# Mutating a minibinder against Porphyromonas flavodoxin

The target, a flavodoxin from Porphyromonas: MKATILYQSKKGRTAGWARAMAMYLWSRGVNVNFGALSDFKDDQIKDSDLLMLGSWTSGWFVVNQHPSHLWVEGSRKLPATLPPNLVLFATYKLRTGAIFNRMKRHLNLSGVACIDTMRSRTGILSEDDKRRLDHYIEKIKTLHEKSK

The starting binder, 72 residues long: MKKLMKKANKLFDYAIYNSVVSSDPAAEARLRELLGKVVAGTPTEADMKELIKLFQDAIAEYEERERRRNGQ

Computed backbone of the complex, before any changes:
């Protein structure tokens, strides 16, 4: 199983959360690639079973929550064909609002299932985060077993 | 501990970005085990030093292979 985690971070909170998720997946035996959305190699994404994309939440106070400008620019450089399983994640201060719907507007989701969204105020890997990651591993492992 | 964690994170980021893989399956298995302790929030200083050493060894091996490929 291969997973790619790409993030855009302003103060390091999103980057730290993404790193913790990558470490967790790696510790569970997943082949993981992790890095900035601005600096990735297309072929590392192409063969992944799971793509995780994340941003910090931008917006004016409690309204107009959206991904950062740099996240939007980076998303445009993604390959036309994305991995079949997608998770979106965001760090936030007050709320995420419509951030995940706005992220989806920038992505070609043809043939792609957005299987979950994850949010964090602190960027610290929680027990709930670990349970979600374990669920993704099990779901994809089961799909591989059935494709024999 | 904070200093060790910063060093381990830096090495982790480098290794992941360059797809560094140890040629020793035992070292790879130990690295996965130690990463599990880090994520669980239970690493000792000895654990962190061992993790750093494993990353440094794998990176050194990777960089030697890259020098051979690029430098001939």

The site spans a target helix carrying R19, A22, M23, Y24 and W26, a turn at G29 and V30, and a strand from N31 to F34, with polar D39, K41 and Q44 nearby. Binder helix 1 lies across the helix and strand, helix 2 follows the target helix, and helix 3 reaches target W26 through F55.

All structures and binding outcomes here are predicted, not measured. Each mutant is compared with the parent sequence, the best design up to that point.

## N9K

Binder N9, in helix 1, rests against target R19. With lysine here, predicted affinity is essentially unchanged. K9 still touches R19, bringing like charges together, and binder F12 loses contact with target F34. The flexible lysine may be able to limit the repulsion. N9 stays.

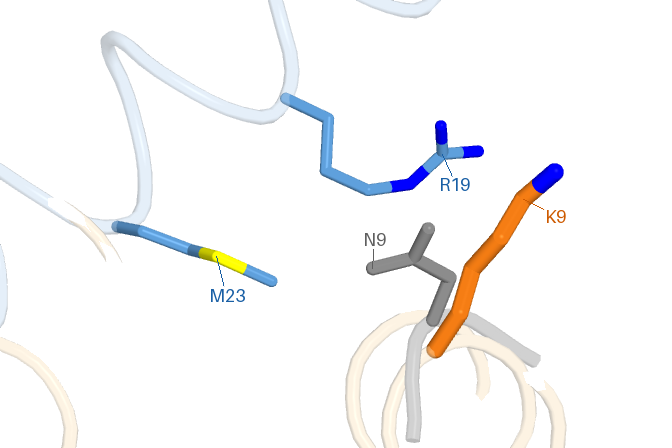
N9K beside target R19 and M23, with the old side chain gray, the new one orange and target residues blue. Only one of the repeated predictions is pictured each time, with dashes for its possible hydrogen bonds; a bond that most other predictions lack is treated as absent in the text.

## I16E

Binder I16, also in helix 1, packs against target W26, N33 and F34. The glutamate mutant ranks worse. It has no reliably predicted pose, probably because burying a carboxylate between aromatic rings is costly.

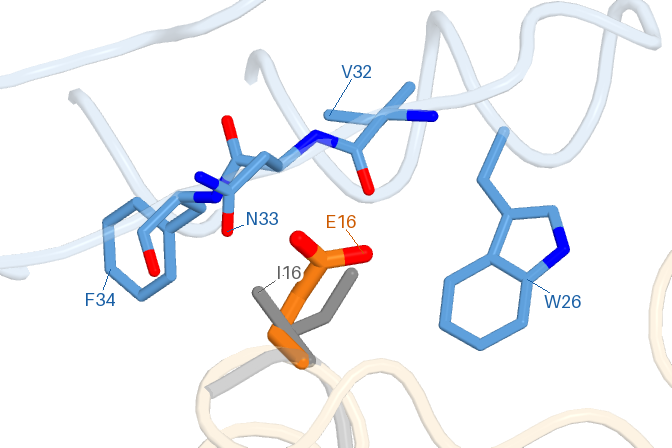
I16E laid onto the parent's pose, with target W26, V32, N33 and F34.

## E28V

In helix 2, binder E28 hydrogen-bonds to target W26. Valine leaves the ranking about level. V28 only grazes W26, and binder F12, I16 and F55 lose their packing on that ring. The contacts do not explain why these losses cost so little. E28 is retained.

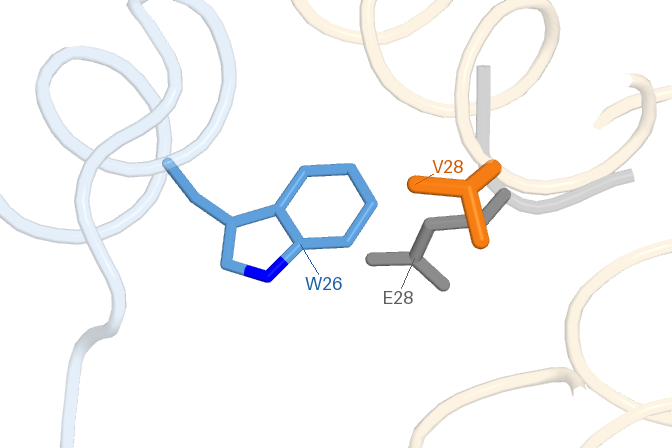
E28V beside target W26.

## D13E

Binder D13 forms a salt bridge from helix 1 to target R19. Predicted affinity decreases with glutamate, and the binder cannot be placed with confidence. Since the charge is preserved, the extra methylene may disturb the geometry of the pair.

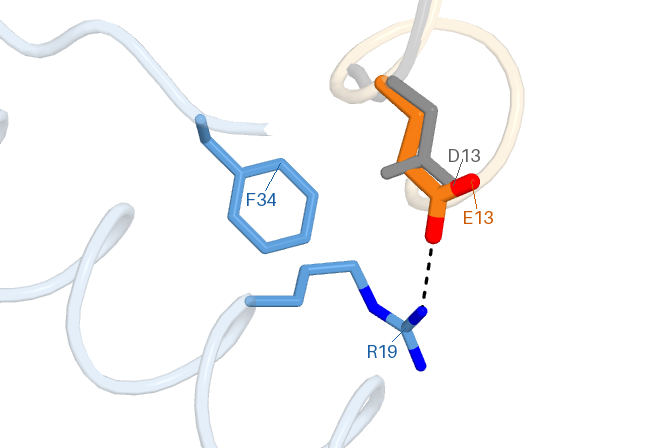
D13E with target R19 and F34.

## F12E

From helix 1, binder F12 contacts target R19, A22, M23, W26 and F34. Glutamate here ranks worse. No dependable complex emerges, plausibly because a smaller, charged group cannot cover this largely nonpolar patch.

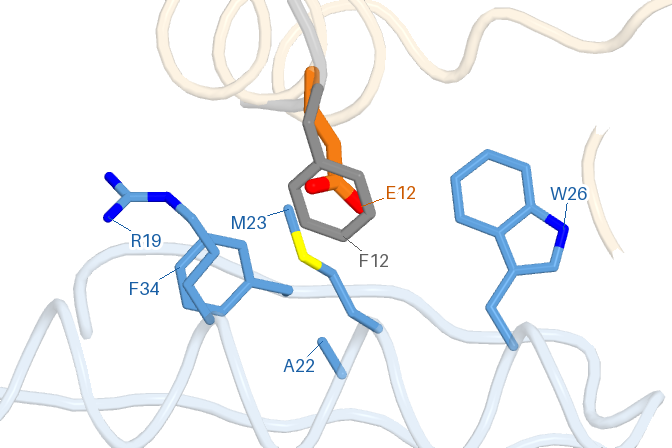
F12E laid onto the parent's pose, with target R19, A22, M23, W26 and F34.

## L35Y

Binder L35, in helix 2, lies against target M23 and W26. Substituting tyrosine decreases predicted affinity and leaves the pose uncertain. The rigid ring and its hydroxyl may be too bulky for a space that accommodates leucine.

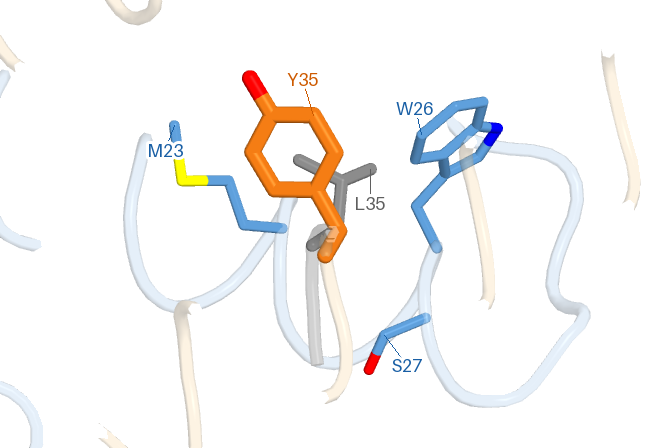
L35Y with target M23, W26 and S27.

## R32L

Binder R32, in helix 2, lies along target W26, S27 and G29 and hydrogen-bonds to the W26 backbone. The leucine mutant ranks worse, with no clear binding mode. Leucine offers no side-chain donor, which likely matters where backbone carbonyls are exposed at the end of a helix.

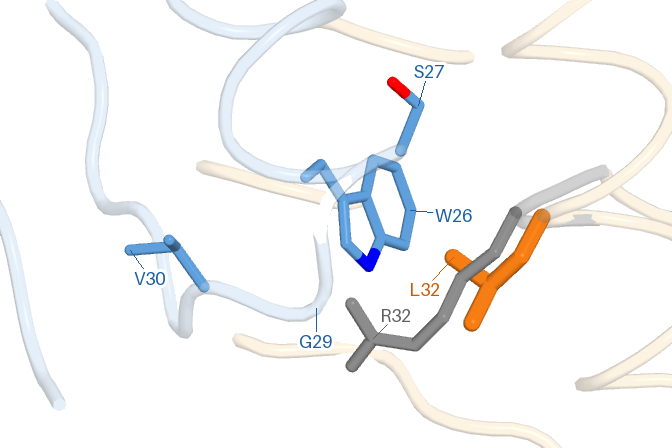
R32L with target W26, S27, G29 and V30.

## S19N

Binder S19, in a loop, hydrogen-bonds to target Q44. Predicted affinity holds about steady with asparagine. N19 makes no persistent target contact, suggesting that the bond contributes little, as is common when water can substitute. The parent sequence keeps S19.

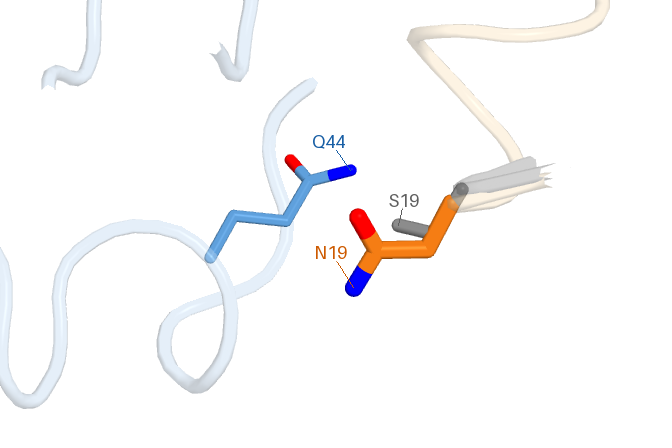
S19N beside target Q44.

## I16M

Methionine replaces binder I16, the branched residue touching target W26, N33 and F34. Predicted affinity increases greatly, and this mutant becomes the parent sequence.

M16 packs against target W26, V32 and F34 and makes a backbone hydrogen bond to N33. Binder N18 gains a hydrogen bond to target K41, and binder R32 gains one to the target V30 backbone. At target W26, binder E28 trades its hydrogen bond for packing, while F12 and F55 lose contact. The longer, unbranched side chain probably reaches the strand more easily while remaining nonpolar, letting its neighbors settle too.

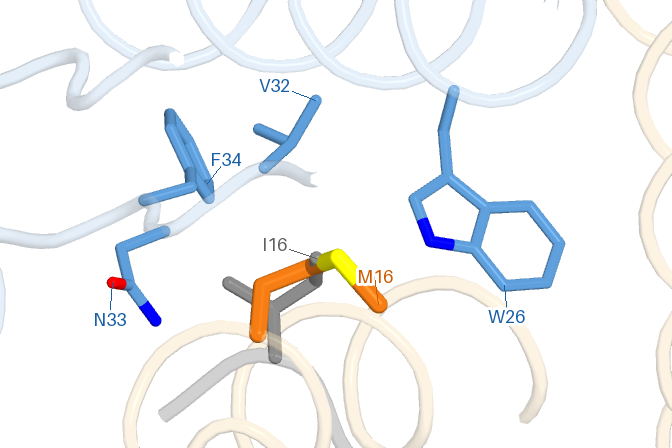
I16M with target W26, V32, N33 and F34.

## E28Y

Binder E28 now leans on target W26. With tyrosine in its place, the design ranks worse. Y28 still touches W26, but binder R32 loses its hydrogen bonds to target N31 and the backbones of W26 and V30. The large ring may displace the arginine, which would fit the earlier tolerance of the smaller valine.

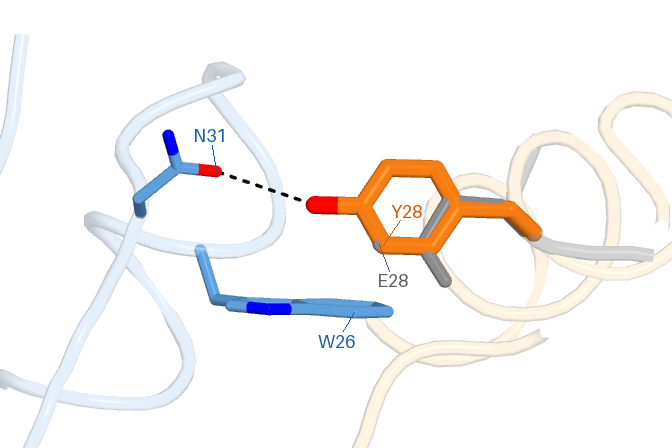
E28Y with target W26 and N31.

## R32I

In this parent sequence, binder R32 hydrogen-bonds to target N31 and the W26 and V30 backbones, and packs against W26 and G29. Isoleucine decreases predicted affinity sharply. No trustworthy pose remains, presumably because isoleucine, like leucine, can supply none of those bonds.

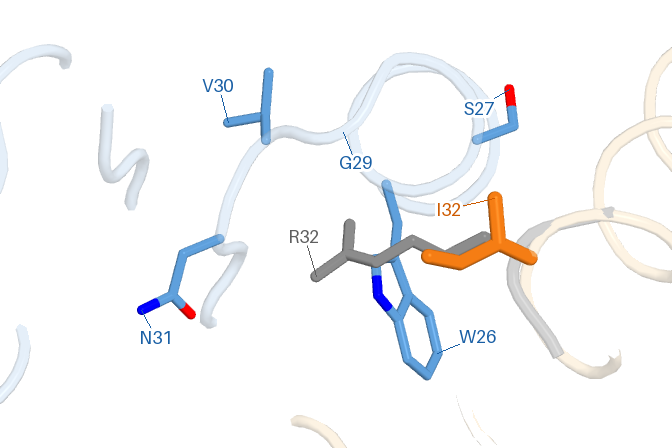
R32I with target W26, S27, G29, V30 and N31.

## F12Q

With M16 present, binder F12 covers target R19, A22 and M23. The glutamine mutant ranks far worse. Q12 touches target M23 and W26 but leaves R19 and A22. Binder M16 picks up target A22, binder E28 switches from packing to hydrogen bonding at target W26, and binder R32 bonds to the target G29 backbone. These adjustments apparently cannot replace a broad nonpolar ring.

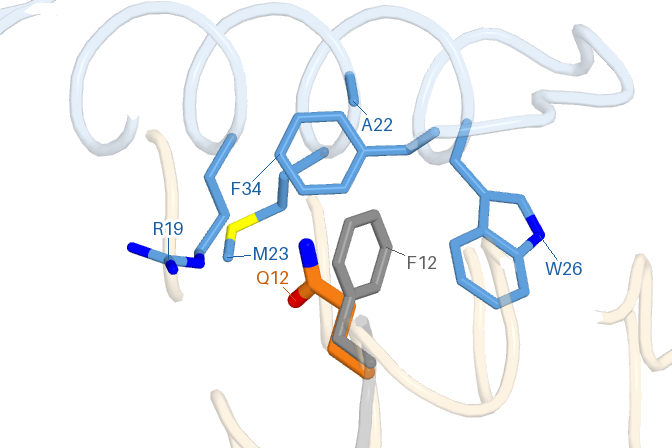
F12Q with target R19, A22, M23, W26 and F34.

## D13A

Binder D13 touches target R19 and F34 and pairs with the charge on R19. Trimming it to alanine decreases predicted affinity. A13 retains only F34, although binder F12 regains target W26. The missing salt bridge is the likely cause; together with D13E, this suggests that both charge and length matter.

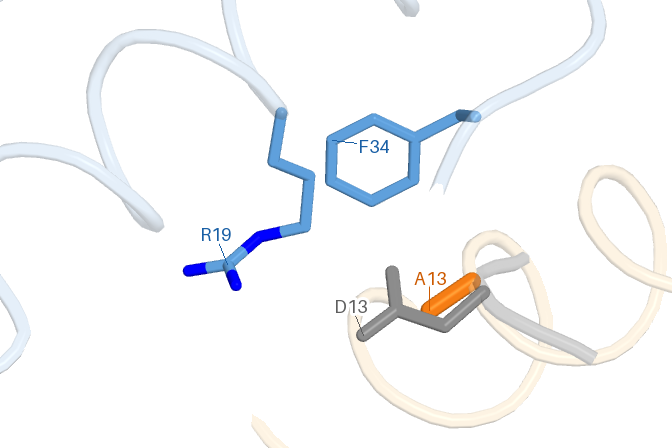
D13A with target R19 and F34.

## F12H

Histidine replaces binder F12 over target R19, A22 and M23. Predicted affinity decreases steeply. H12 contacts target M23, W26 and F34, while binder M16, E28 and R32 rearrange as in F12Q. Aromaticity alone seems insufficient, since the smaller, more polar ring also gives up target R19 and A22.

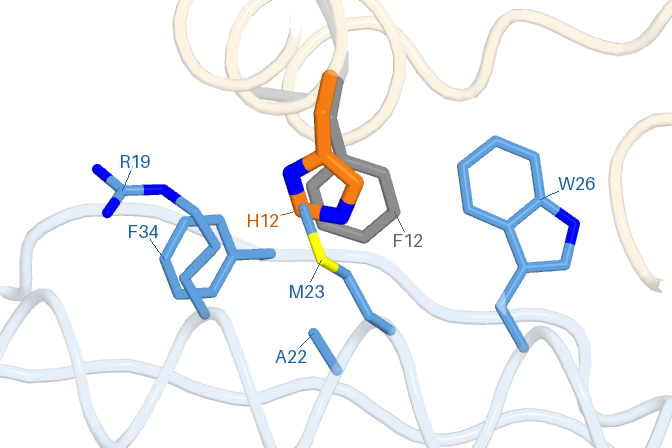
F12H with target R19, A22, M23, W26 and F34.

## R32K

Lysine replaces binder R32, the hydrogen-bond partner of target W26, V30 and N31. This mutant ranks worse. K32 lies against target W26 and S27 without making those bonds. The site therefore appears to need more than positive charge: arginine's flat guanidinium can span several separated acceptors.

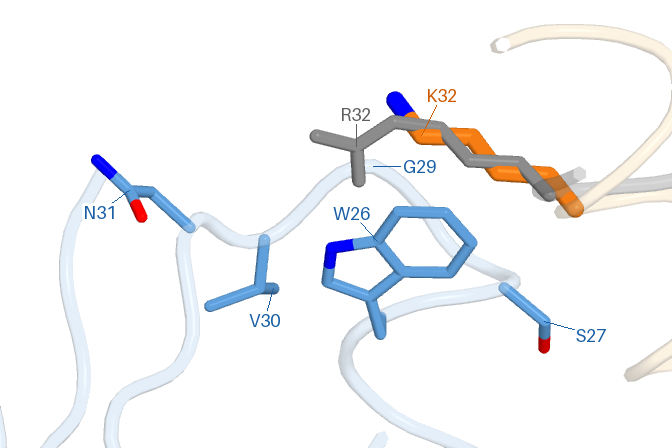
R32K with target W26, S27, G29, V30 and N31.

## F12E with M16 present

Binder F12, resting on target R19, A22 and M23, is changed to glutamate in the current parent sequence. The mutant ranks far worse, and its placement is unresolved. As with glutamine and histidine, loss of nonpolar coverage is a likely cause, here compounded by charge.

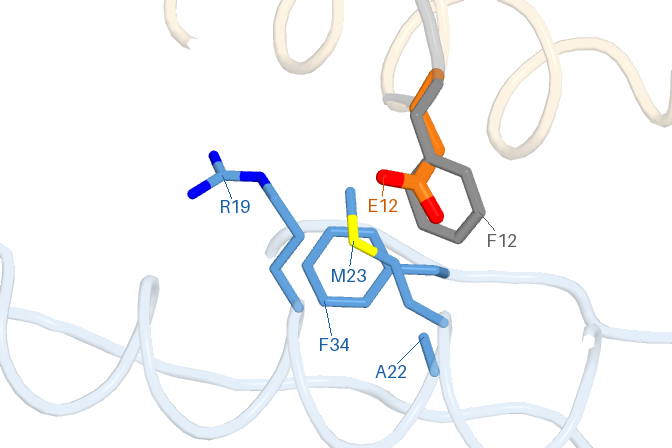
F12E laid onto the parent's pose, with target R19, A22, M23 and F34.

## L31F

Binder L31, in helix 2, contacts target W26. Phenylalanine brings a large decrease in predicted affinity. F31 still meets W26, binder F12 and F55 regain packing on it, and binder E28 hydrogen-bonds to it. However, binder M16 loses target V32, and binder R32 loses its bonds to target V30 and N31. The added bulk may lever the binder away from the turn and strand.

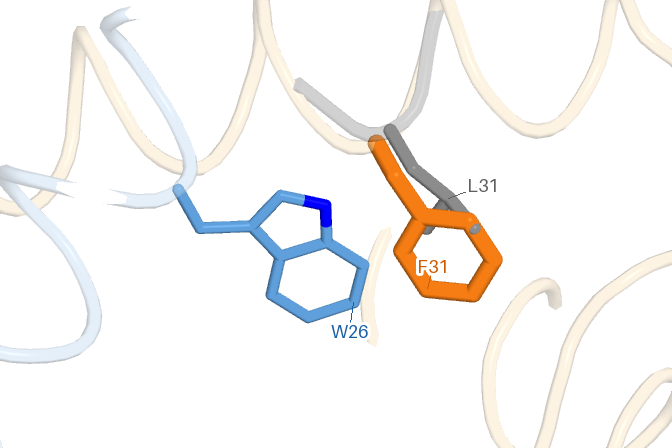
L31F beside target W26.

## L31A

Alanine replaces the same binder leucine against target W26. Predicted affinity increases, and the mutation joins I16M in the parent sequence. A31 still touches W26; binder F12 and F55 return to that ring as E28 leaves it. L31F also restored those contacts, so they cannot alone explain the gain. Alanine probably makes room for W26 without sacrificing the interactions of binder M16 and R32.

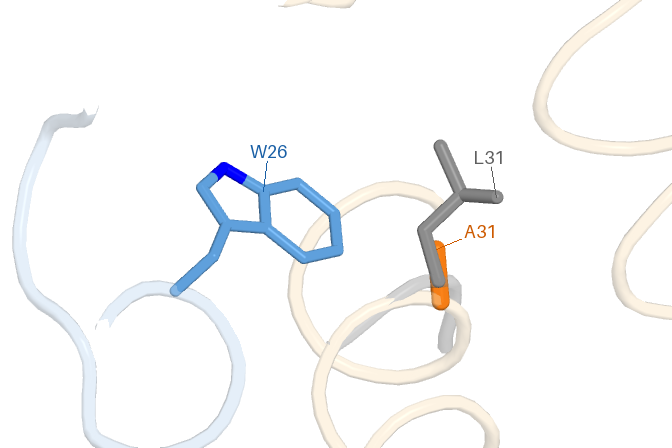
L31A beside target W26.

## I16M with L31A

The best design carries I16M and L31A, ranks far better than the start, and has a confidently predicted interface.

Its sequence: MKKLMKKANKLFDYAMYNSVVSSDPAAEARARELLGKVVAGTPTEADMKELIKLFQDAIAEYEERERRRNGQ

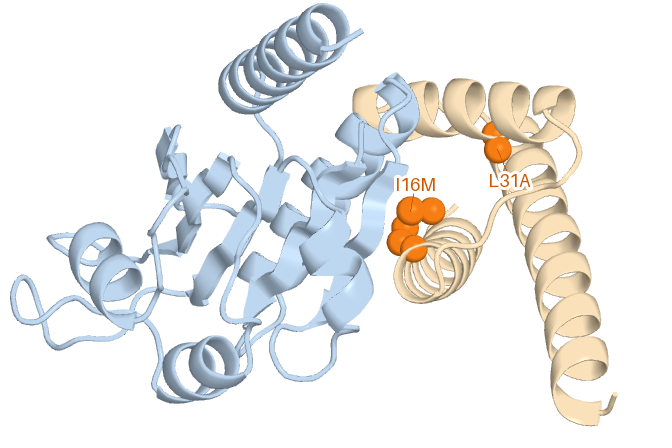
The whole complex, with the target pale blue, the binder pale orange and the side chains from I16M and L31A as orange spheres.

The predictions favor a closely fitted nonpolar surface around target M23, W26 and F34. On the binder, this means phenylalanine at 12, flexible methionine at 16, small alanine at 31 and leucine at 35, accompanied by V39 and F55, which were not varied. They also favor specific polar partners: aspartate at 13 for target R19, and arginine at 32 for target N31 and the W26 and V30 backbones.

Binder positions 9 and 19 tolerate the substitutions tried, and 28 tolerates valine in the starting design. For higher predicted affinity, avoid polar residues at 12, negative charge at 16, and aromatic bulk at 28, 31 or 35. At 13 and 32, preserve the shape of the side chain as well as its charge.